# Designing a Minibinder Against a BlaI/MecI/CopY Family Regulator

The surface that this binder covers is mostly helical and mixes two characters. Aromatic and aliphatic side chains give it greasy patches, while acidic and basic residues offer charges that a binder can pair with or clash against. It belongs to a BlaI/MecI/CopY family transcriptional regulator from an Oscillospiraceae bacterium. The best-known members of this family are DNA-binding repressors that control antibiotic resistance genes.

The structures and the binding changes described here all came from a prediction model's calculations, and none was measured at the bench.

Target sequence: MKEISLGSLEENFAHIIWNAKEITSSELIRVCEKEFNWKRTTTYTVLKRLCNKGLFKSEGGIVSVVMTEEEYKANQSQHFIKTSFGDSLPAFFCAFTKGRKLSKEEVNYLADLVDEYKEKK

Starting binder sequence: MSRYPGISRRERFLIEIALHVVARYGERLEAELARAYRQAKSGEEAEEIANAYAFNRALLRKINAQ

This is the structural model for those sequences.
Amino acid sequence: MKEISLGSLEENFAHIIWNAKEITSSELIRVCEKEFNWKRTTTYTVLKRLCNKGLFKSEGGIVSVVMTEEEYKANQSQHFIKTSFGDSLPAFFCAFTKGRKLSKEEVNYLADLVDEYKEKK
Amino acid sequence: MSRYPGISRRERFLIEIALHVVARYGERLEAELARAYRQAKSGEEAEEIANAYAFNRALLRKINAQ
């Protein structure tokens, strides 16, 4: 599985498209100007880069999803575990649970993520 | 998210990975942790694996609850 790596700004941009599922390039430019203070040229450059990475496609002024957010996160998870834990799920999970006791805030965050996951499925 | 300002981006990333691992592979992970527990070389290692096993099982239960 090929690694797909996004910086934090690219991930924020990607979430706009994933949430919309389909969005015109004109609307995407408007949203990115409002939310990120991006110039039109910046938005086009980042969009092209993410299309080249296989996340999205742009046809006839309409941007649509190629790789879903779930597929992207699965790619990130597998790559992280492969490179940091020798492709061992037990090794990752033991390290995750051993090295930290989740704070009350982190437990509540995880609970919210579980609810969101169940609602999207 | 503003609701959880005390959680760093790295911490959010690791928590999200743990959720997706359990959601996608949790039953397999349960079996693998049980196997690793039986093969543990020390009491400390066994305890660490047992804690991971319990966490995975609890999270799987919450994901599948209805």

On the target, the greasy part includes Phe80, Leu89, Phe92, Phe93, Phe96, Leu110, Leu113 and Val114. The acidic residues include Glu11, Glu105, Glu106 and Asp112, and the basic ones Lys98, Arg100, Lys118 and Lys121. The binder, a 66-residue minibinder, meets this surface with an N-terminal loop and two helices. In the starting model, the first helix made most of the contacts. The loop added polar contacts through Arg3 and Tyr4, and the second helix added greasy contacts through Phe55 and a salt bridge from Glu48 to the target's Lys98.

Each round made several replacements at once in the parent sequence, the best design up to that point. An outcome therefore belongs to the whole set, not to any one member.

## Round 1: I15Y + E48W

The first replacement put tyrosine at Ile15 in the binder's first helix, where the isoleucine rested against the target's Phe96, Glu106, Tyr109 and Leu110. The second put tryptophan at Glu48 in the second helix, where the glutamate formed a salt bridge with the target's Lys98.

Together they were expected to hurt binding, and the parent sequence stayed unchanged. Tyr15 kept the old contacts, reached Leu102 and gained a hydrogen bond to Glu106. Trp48 still lay against Lys98, but without the salt bridge. The loss of that charge pairing is a plausible reason, since a neutral ring cannot replace it.

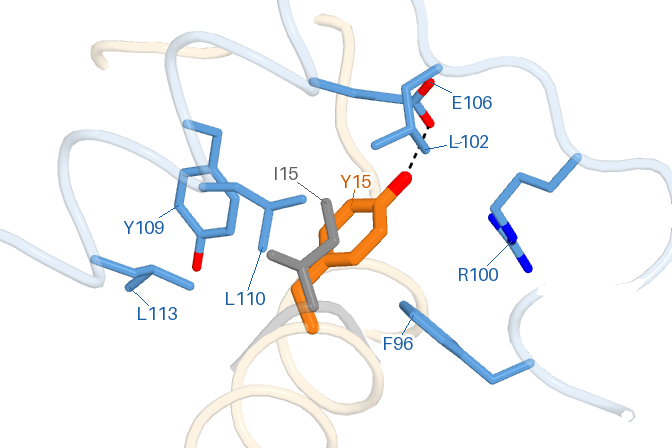
The replacement I15Y near the target's Phe96, Glu106, Tyr109 and Leu110, with the old side chain in gray, the new one in orange and the target's residues in blue. In every panel, a dashed line is a polar contact in that particular model; the text follows the consensus of the predictions, so the two can differ.

## Round 2: M1Q + E11R

Met1, at the start of the binder's loop, had no lasting contact with the target and became glutamine. Glu11, early in the first helix, sat near the target's Glu106, a residue of the same negative charge, and became arginine.

The predicted effect was positive, and both replacements were carried into the parent sequence. Gln1 still made no lasting contact. Arg11 formed a salt bridge with Glu106 and lay against both Glu106 and Arg100, although this put it near a like charge on Arg100. The likely reason is that a repulsion with Glu106 was turned into an attraction.

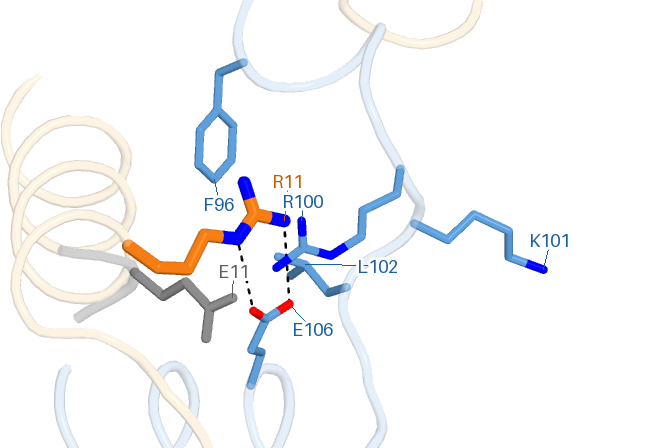
The replacement E11R, shown with the target's Arg100, Glu106 and neighboring residues.

## Round 3: R24K + Y25Q + A36S

All three sites were in the binder's first helix. Arg24 only brushed the target's Ala74 before it became lysine. Tyr25 rested against Leu89 and became glutamine. Ala36 had no lasting contact and became serine.

Predicted affinity increased, so Lys24, Gln25 and Ser36 joined the parent sequence. Gln25 stayed against Leu89, Lys24 now grazed Tyr117, and Ser36 remained without a lasting contact. These small changes do not explain the gain, and the round cannot show which replacement mattered.

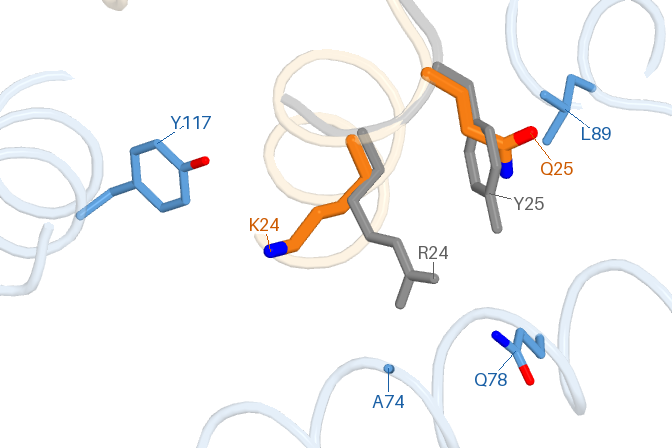
The replacements Y25Q and R24K beside the target's Ala74, Gln78, Leu89 and Tyr117.

## Round 4: I17V + L19V + H20Y

This set fell in the middle of the first helix. Ile17 sat against the target's Ser77, Phe80, Ile81 and Phe92, and Leu19 against Leu113 and Val114. His20 touched Ala74 and Ser77. The first two became valine and the third tyrosine.

The model expected the trio to help, and all three were kept in the parent sequence. Val17 held every one of the old contacts despite being smaller. Val19 also reached Leu110 and Tyr117, while Tyr20 added contact with Gln78, including a hydrogen bond. The extra contacts at positions 19 and 20 may account for the gain, though their shares cannot be separated.

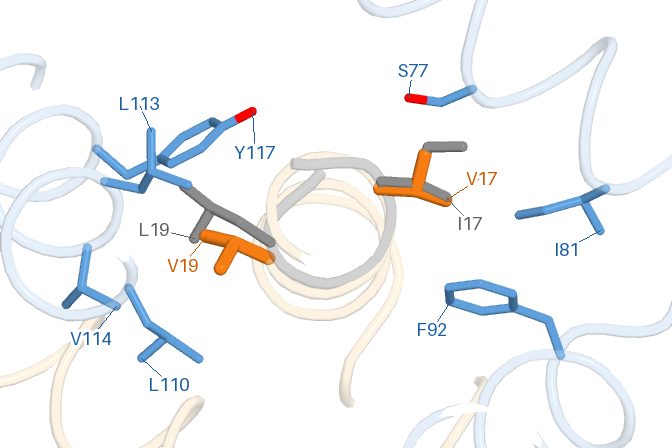
The replacements I17V and L19V among the target's Ser77, Ile81, Phe92, Leu110, Leu113, Val114 and Tyr117.

## Round 5: R3K + I7Y + V21I

Two of these sites lay in the binder's loop. Arg3 held a salt bridge with the target's Asp112, and Ile7 rested against Glu105, Glu106 and Tyr109. In the first helix, Val21 sat against Leu89 and Phe92. Lysine, tyrosine and isoleucine took their places.

The predicted effect was negative, and none of the three was kept. Lys3 had no lasting contact, and Tyr7 held on to Tyr109 alone. Ile21 kept its neighbors and added Ile81. Nearby, Gly6 lost the hydrogen bond its backbone made to Glu105. The weakened loop is the likeliest cause, with the extra greasy contact at position 21 too little to offset it.

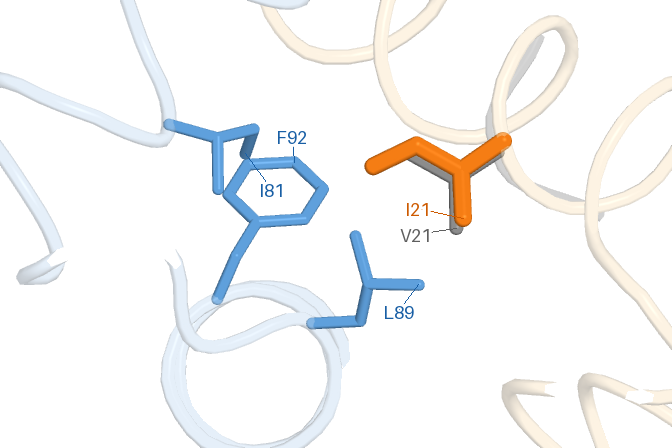
The replacement V21I next to the target's Ile81, Leu89 and Phe92.

## Round 6: V19M + I63L

Val19, in the first helix, touched the target's Leu110, Leu113, Val114 and Tyr117. Ile63, near the end of the second helix, touched Val114. The round tried methionine at the first site and leucine at the second.

Predicted affinity barely moved, so the parent sequence was left alone. Met19 and Leu63 met the same target residues as their predecessors, while a hydrogen bond from the binder's Asn64 to Lys121 disappeared. The near-tie fits the chemistry, since each replacement exchanged one greasy side chain for another.

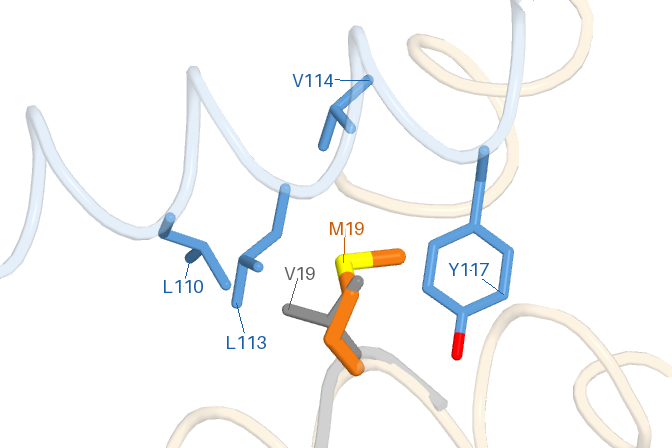
The replacement V19M against the target's Leu110, Leu113, Val114 and Tyr117.

## Round 7: L29F + K62E

Leu29, in the first helix, lay against the target's Leu89, Pro90 and Phe93, and was replaced by phenylalanine. Lys62, in the second helix, made only slight contact with Val114 and Lys118, and was replaced by glutamate.

This pair was expected to hurt badly, and the parent sequence was retained. Phe29 touched the same three residues as the leucine. Glu62 even gained a salt bridge with Lys118, along with a hydrogen bond from its backbone to that residue. The listed contacts do not explain so large a loss.

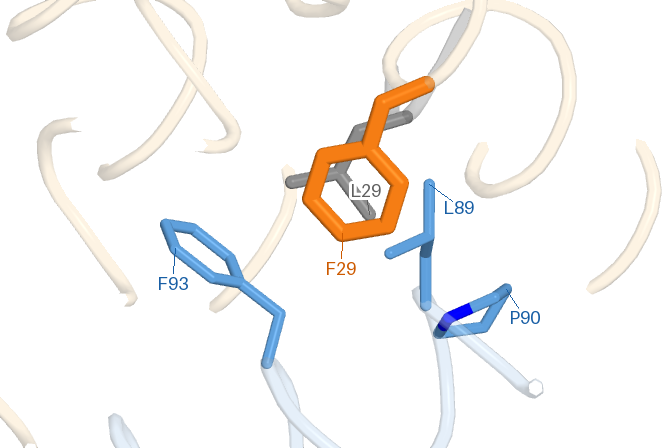
The replacement L29F facing the target's Leu89, Pro90 and Phe93.

## Round 8: Q1N + P5A

Both sites were in the N-terminal loop. Gln1 brushed the target's Asn12 and His15, and Pro5 brushed Glu105. They became asparagine and alanine.

The model saw almost no difference, and the existing parent sequence was kept. Asn1 had no lasting contact, and Ala5 still only skimmed Glu105. With so little contact at either site before the change, there was probably little to lose.

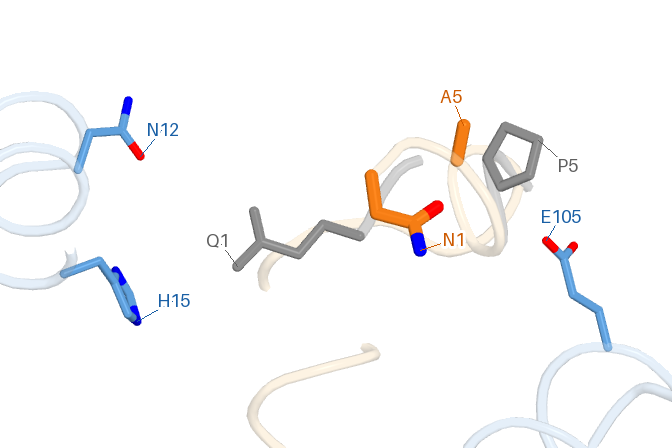
The replacements P5A and Q1N near the target's Asn12, His15 and Glu105.

## Round 9: F13L + K24L + E48N

In the first helix, Phe13 rested against the target's Gln76 and Phe80, and Lys24 grazed Tyr117. In the second, Glu48 had its salt bridge with Lys98. Leucine replaced the first two, and asparagine replaced the glutamate.

Predicted affinity decreased, and the set was dropped. Leu13 and Leu24 met the same target residues as before. Asn48 stayed against Lys98 but, being uncharged, made no salt bridge. That lost pairing is the clearest change and a reasonable explanation, though the smaller side chain at position 13 may also have contributed.

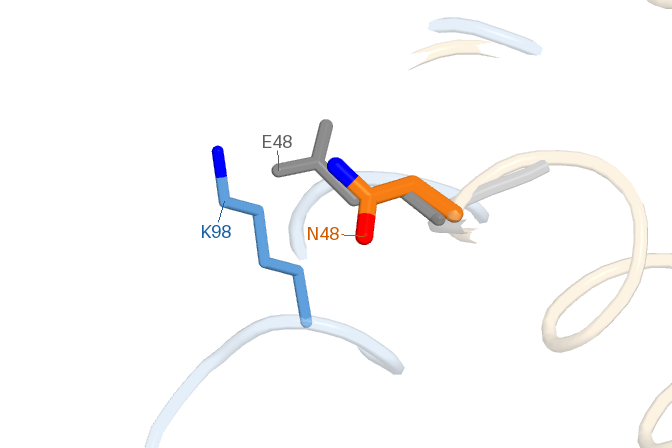
The replacement E48N beside the target's Lys98.

## Round 10: I7H + E16I + Q25V

Ile7, in the loop, touched the target's Glu105, Glu106 and Tyr109. Glu16, in the first helix, sat against Tyr109 and Leu113 and formed a hydrogen bond with Tyr109. Gln25, farther along that helix, lay against Leu89. The replacements were histidine, isoleucine and valine.

A large drop in affinity was predicted, and the parent sequence did not change. His7 had no lasting contact. Ile16 lost the hydrogen bond and the contact with Leu113 but touched Lys73, and Val25 kept Leu89. Arg3's salt bridge with Asp112 also vanished, and Tyr4 pulled away from Glu105 and Asn108. The loop's broad loss of contact probably weighed heavily.

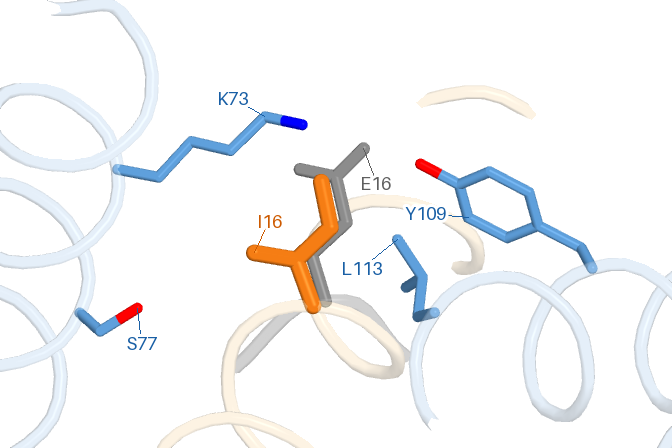
The replacement E16I around the target's Lys73, Ser77, Tyr109 and Leu113.

## Round 11: R11E + N56D + L59Y

Arg11, in the first helix, formed a salt bridge with the target's Glu106 and a hydrogen bond to the backbone of Arg100. In the second helix, Asn56 touched Phe93 and Leu59 touched Leu110. Glutamate, aspartate and tyrosine were tried in their places.

The predicted effect was strongly negative, and the parent sequence stood. The model gave no dependable placement for this variant, so its new contacts cannot be read. One likely factor is charge: R11E restored the glutamate that had faced Glu106 in the starting design.

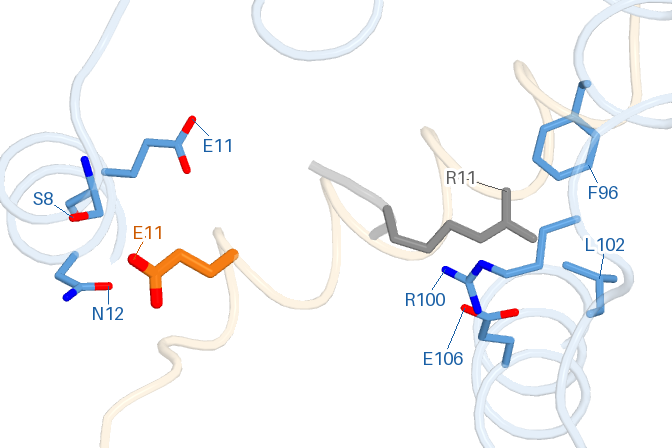
The replacement R11E, laid onto the earlier design's pose, with the target's Glu11, Arg100 and Glu106 among the residues drawn.

## Round 12: P5S + K62L + I63L

Pro5, in the loop, skimmed the target's Glu105. In the second helix, Lys62 had slight contact with Val114 and Lys118, and Ile63 rested against Val114. Serine went in at position 5 and leucine at the other two.

No meaningful change was predicted, and the parent sequence was not updated. All three new side chains met the same target residues as the old ones. The backbone of Ala65 gained a hydrogen bond to Lys118, while Asn64 lost its own to Lys121. These sites appear tolerant, perhaps because two of them touched the target so lightly.

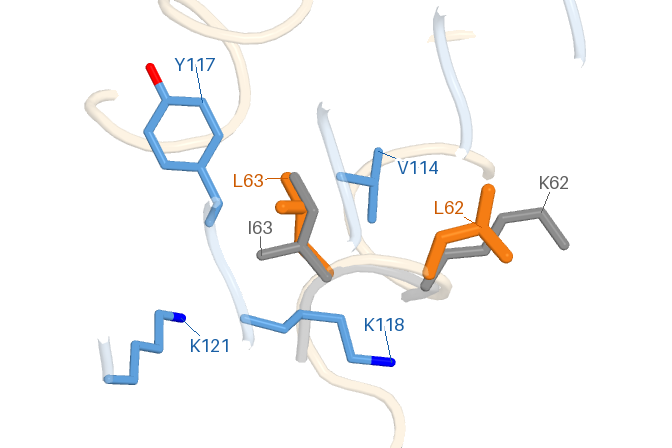
The replacements I63L and K62L near the target's Val114, Tyr117, Lys118 and Lys121.

## Round 13: R9Y + A23Y + L59F

Arg9, at the start of the first helix, formed a salt bridge with the target's Glu11, touched Ser8 and made a hydrogen bond to the backbone of Leu6. Ala23, later in the helix, lay against Tyr117, and Leu59, in the second helix, against Leu110. Two tyrosines and a phenylalanine replaced them.

The set was expected to hurt, so it went no further. Tyr9 had only faint contact with Glu11. Tyr23 gained a hydrogen bond to the backbone of Tyr117, and Phe59 added contact with Val114. The likely cost was the salt bridge at position 9, which a neutral tyrosine could not maintain.

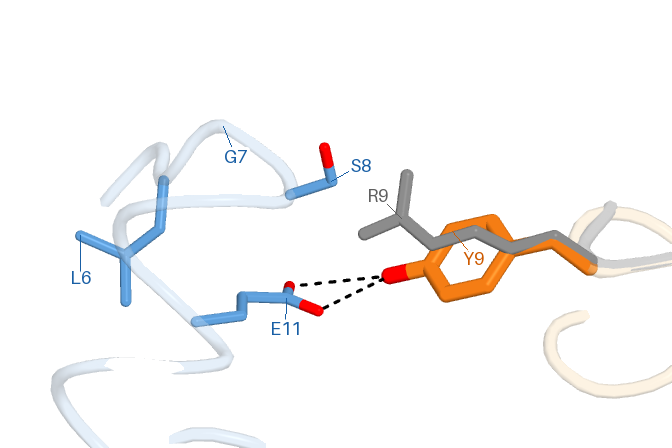
The replacement R9Y by the target's Leu6, Gly7, Ser8 and Glu11.

## Round 14: V21T + A54R + N56F

Val21, in the first helix, sat against the target's Leu89 and Phe92. In the second helix, Ala54 had no lasting contact and Asn56 touched Phe93. They became threonine, arginine and phenylalanine.

On balance, the model predicted neither gain nor loss, and the parent sequence remained in place. Thr21 touched Ile81, Leu89 and Phe93, Arg54 had no lasting contact, and Phe56 lost its hold on Phe93. Elsewhere, Glu16 gained a salt bridge with Lys73, while Tyr20 lost contact with Ala74. These mixed gains and losses may have canceled out.

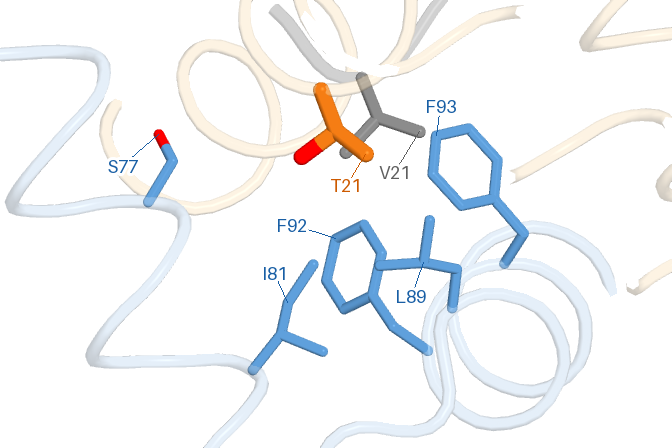
The replacement V21T with the target's Ser77, Ile81, Leu89, Phe92 and Phe93.

## Round 15: R28Q + L29F + I49M

In the first helix, Arg28 lay against the target's Leu89, and its neighbor Leu29 against Leu89, Pro90 and Phe93. In the second, Ile49 barely reached Cys94. Glutamine, phenylalanine and methionine were substituted.

Predicted affinity decreased sharply, and the parent sequence was kept. Gln28 had no lasting contact, Phe29 met the same residues as the leucine, and Met49 sat more firmly against Cys94. One lost contact at Leu89 seems too small to explain the size of the drop.

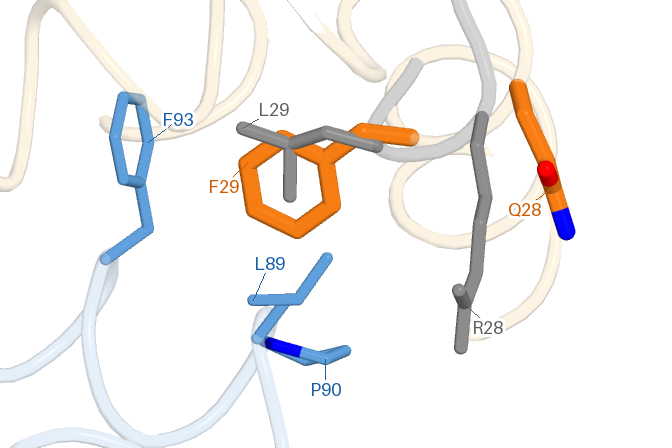
The replacements L29F and R28Q at the target's Leu89, Pro90 and Phe93.

## Round 16: F13R + Y20H

Both sites were in the first helix. Phe13 rested against the target's Gln76 and Phe80, and Tyr20 touched Ala74, Ser77 and Gln78, with a hydrogen bond to Gln78. Arginine replaced the first, and histidine returned at the second.

The model expected serious harm, and neither replacement was adopted. Arg13 only grazed Gln76 and lost Phe80. His20 lost Gln78 but made a hydrogen bond to Tyr117. Putting a charged side chain where an aromatic ring had met Phe80 is a likely part of the problem.

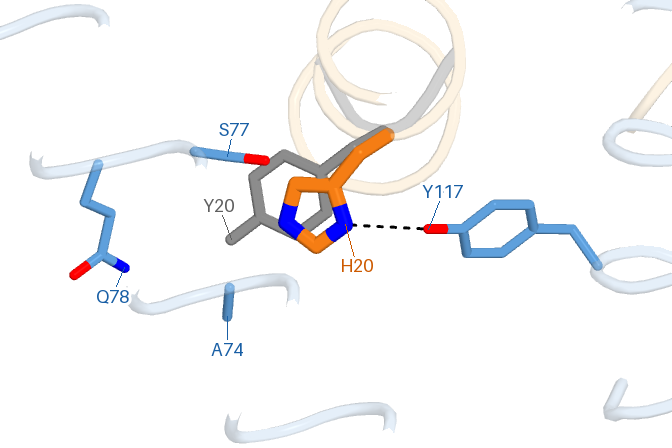
The replacement Y20H among the target's Ala74, Ser77, Gln78 and Tyr117.

## Round 17: R9N + E48Y + A52Q

Arg9, in the first helix, held its salt bridge with the target's Glu11, and Glu48, in the second, held its own with Lys98. Ala52, one turn after Glu48, touched Phe93 and Cys94. Asparagine, tyrosine and glutamine were introduced.

The predicted effect was negative and large, so the parent sequence stayed as it was. Asn9 had no lasting contact. Tyr48 touched Cys94 and Lys98 and formed a hydrogen bond to the backbone of Cys94, while Gln52 kept Cys94 but lost Phe93. The loss of two salt bridges at once probably outweighed the new hydrogen bond.

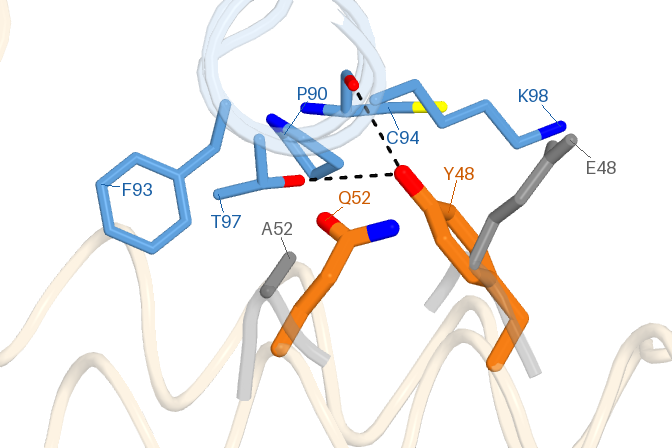
The replacements A52Q and E48Y near the target's Phe93, Cys94 and Lys98.

## Round 18: I15Q + F55Y + L59I

Ile15, in the first helix, touched the target's Phe96, Leu102, Glu106, Tyr109 and Leu110. In the second helix, Phe55 met Phe93, Phe96, Thr97, Leu102 and Leu110, and Leu59 met Leu110. Glutamine, tyrosine and isoleucine took over.

The set was expected to weaken binding greatly and was rejected. Gln15 kept only Phe96 and Tyr109, Tyr55 kept only Thr97, and Ile59 still touched Leu110. The likely reason is that polar groups suited this greasy region poorly.

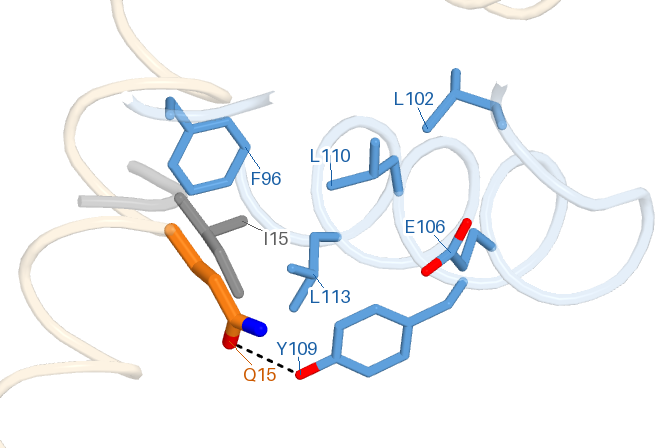
The replacement I15Q close to the target's Phe96, Leu102, Glu106, Tyr109 and Leu110.

## The Best Design

The best design was the parent sequence formed in Round 4. It carried M1Q + E11R + I17V + L19V + H20Y + R24K + Y25Q + A36S, and its predicted improvement over the starting design was large.

Best binder sequence: QSRYPGISRRRRFLIEVAVYVVAKQGERLEAELARSYRQAKSGEEAEEIANAYAFNRALLRKINAQ

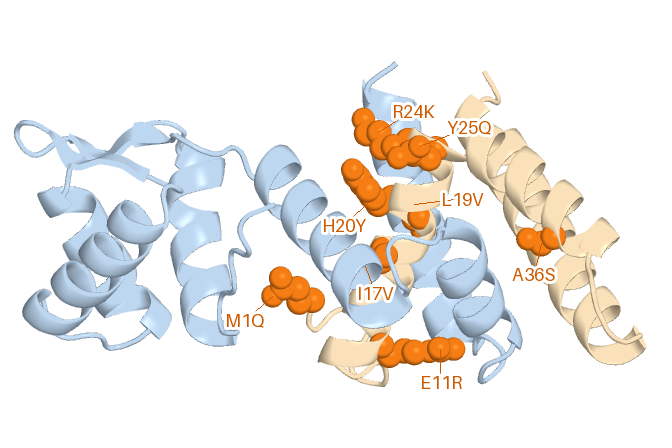
The whole complex, with the target in pale blue, the binder in pale orange and the side chains that differ from the start as orange spheres.

## What This Target Wants From a Binder

The predictions favored a greasy core with matched charges around it. In the first helix, positions 15, 17, 19, 21 and 29 carried much of that core. Valine did well at 17 and 19, and methionine at 19 was about as good. Position 21 accepted threonine in a neutral set. Isoleucine at 15 and leucine at 29 were the safer choices: both alternatives at 15 came in losing sets, as did phenylalanine at 29 twice, though always with companions. Phenylalanine was favored at 13 and, in the second helix, at 55.

Charge mattered at the edges. The predictions favored arginine at 9 and 11, facing the target's Glu11 and Glu106, and glutamate at 48, facing Lys98. Every set that removed one of these residues from the parent sequence scored as a loss. In the loop, Arg3 and Ile7 also looked worth keeping, and at position 20 tyrosine was preferred to histidine.

Positions 1, 5 and 63 seemed forgiving, as did 62 when it became leucine. What the predictions advised against was placing an acid beside Glu106, giving up a salt bridge for a neutral ring, or putting polar or charged groups against the target's greasy patches. Because replacements were always made in sets, each of these lessons is a strong hint, not an isolated result.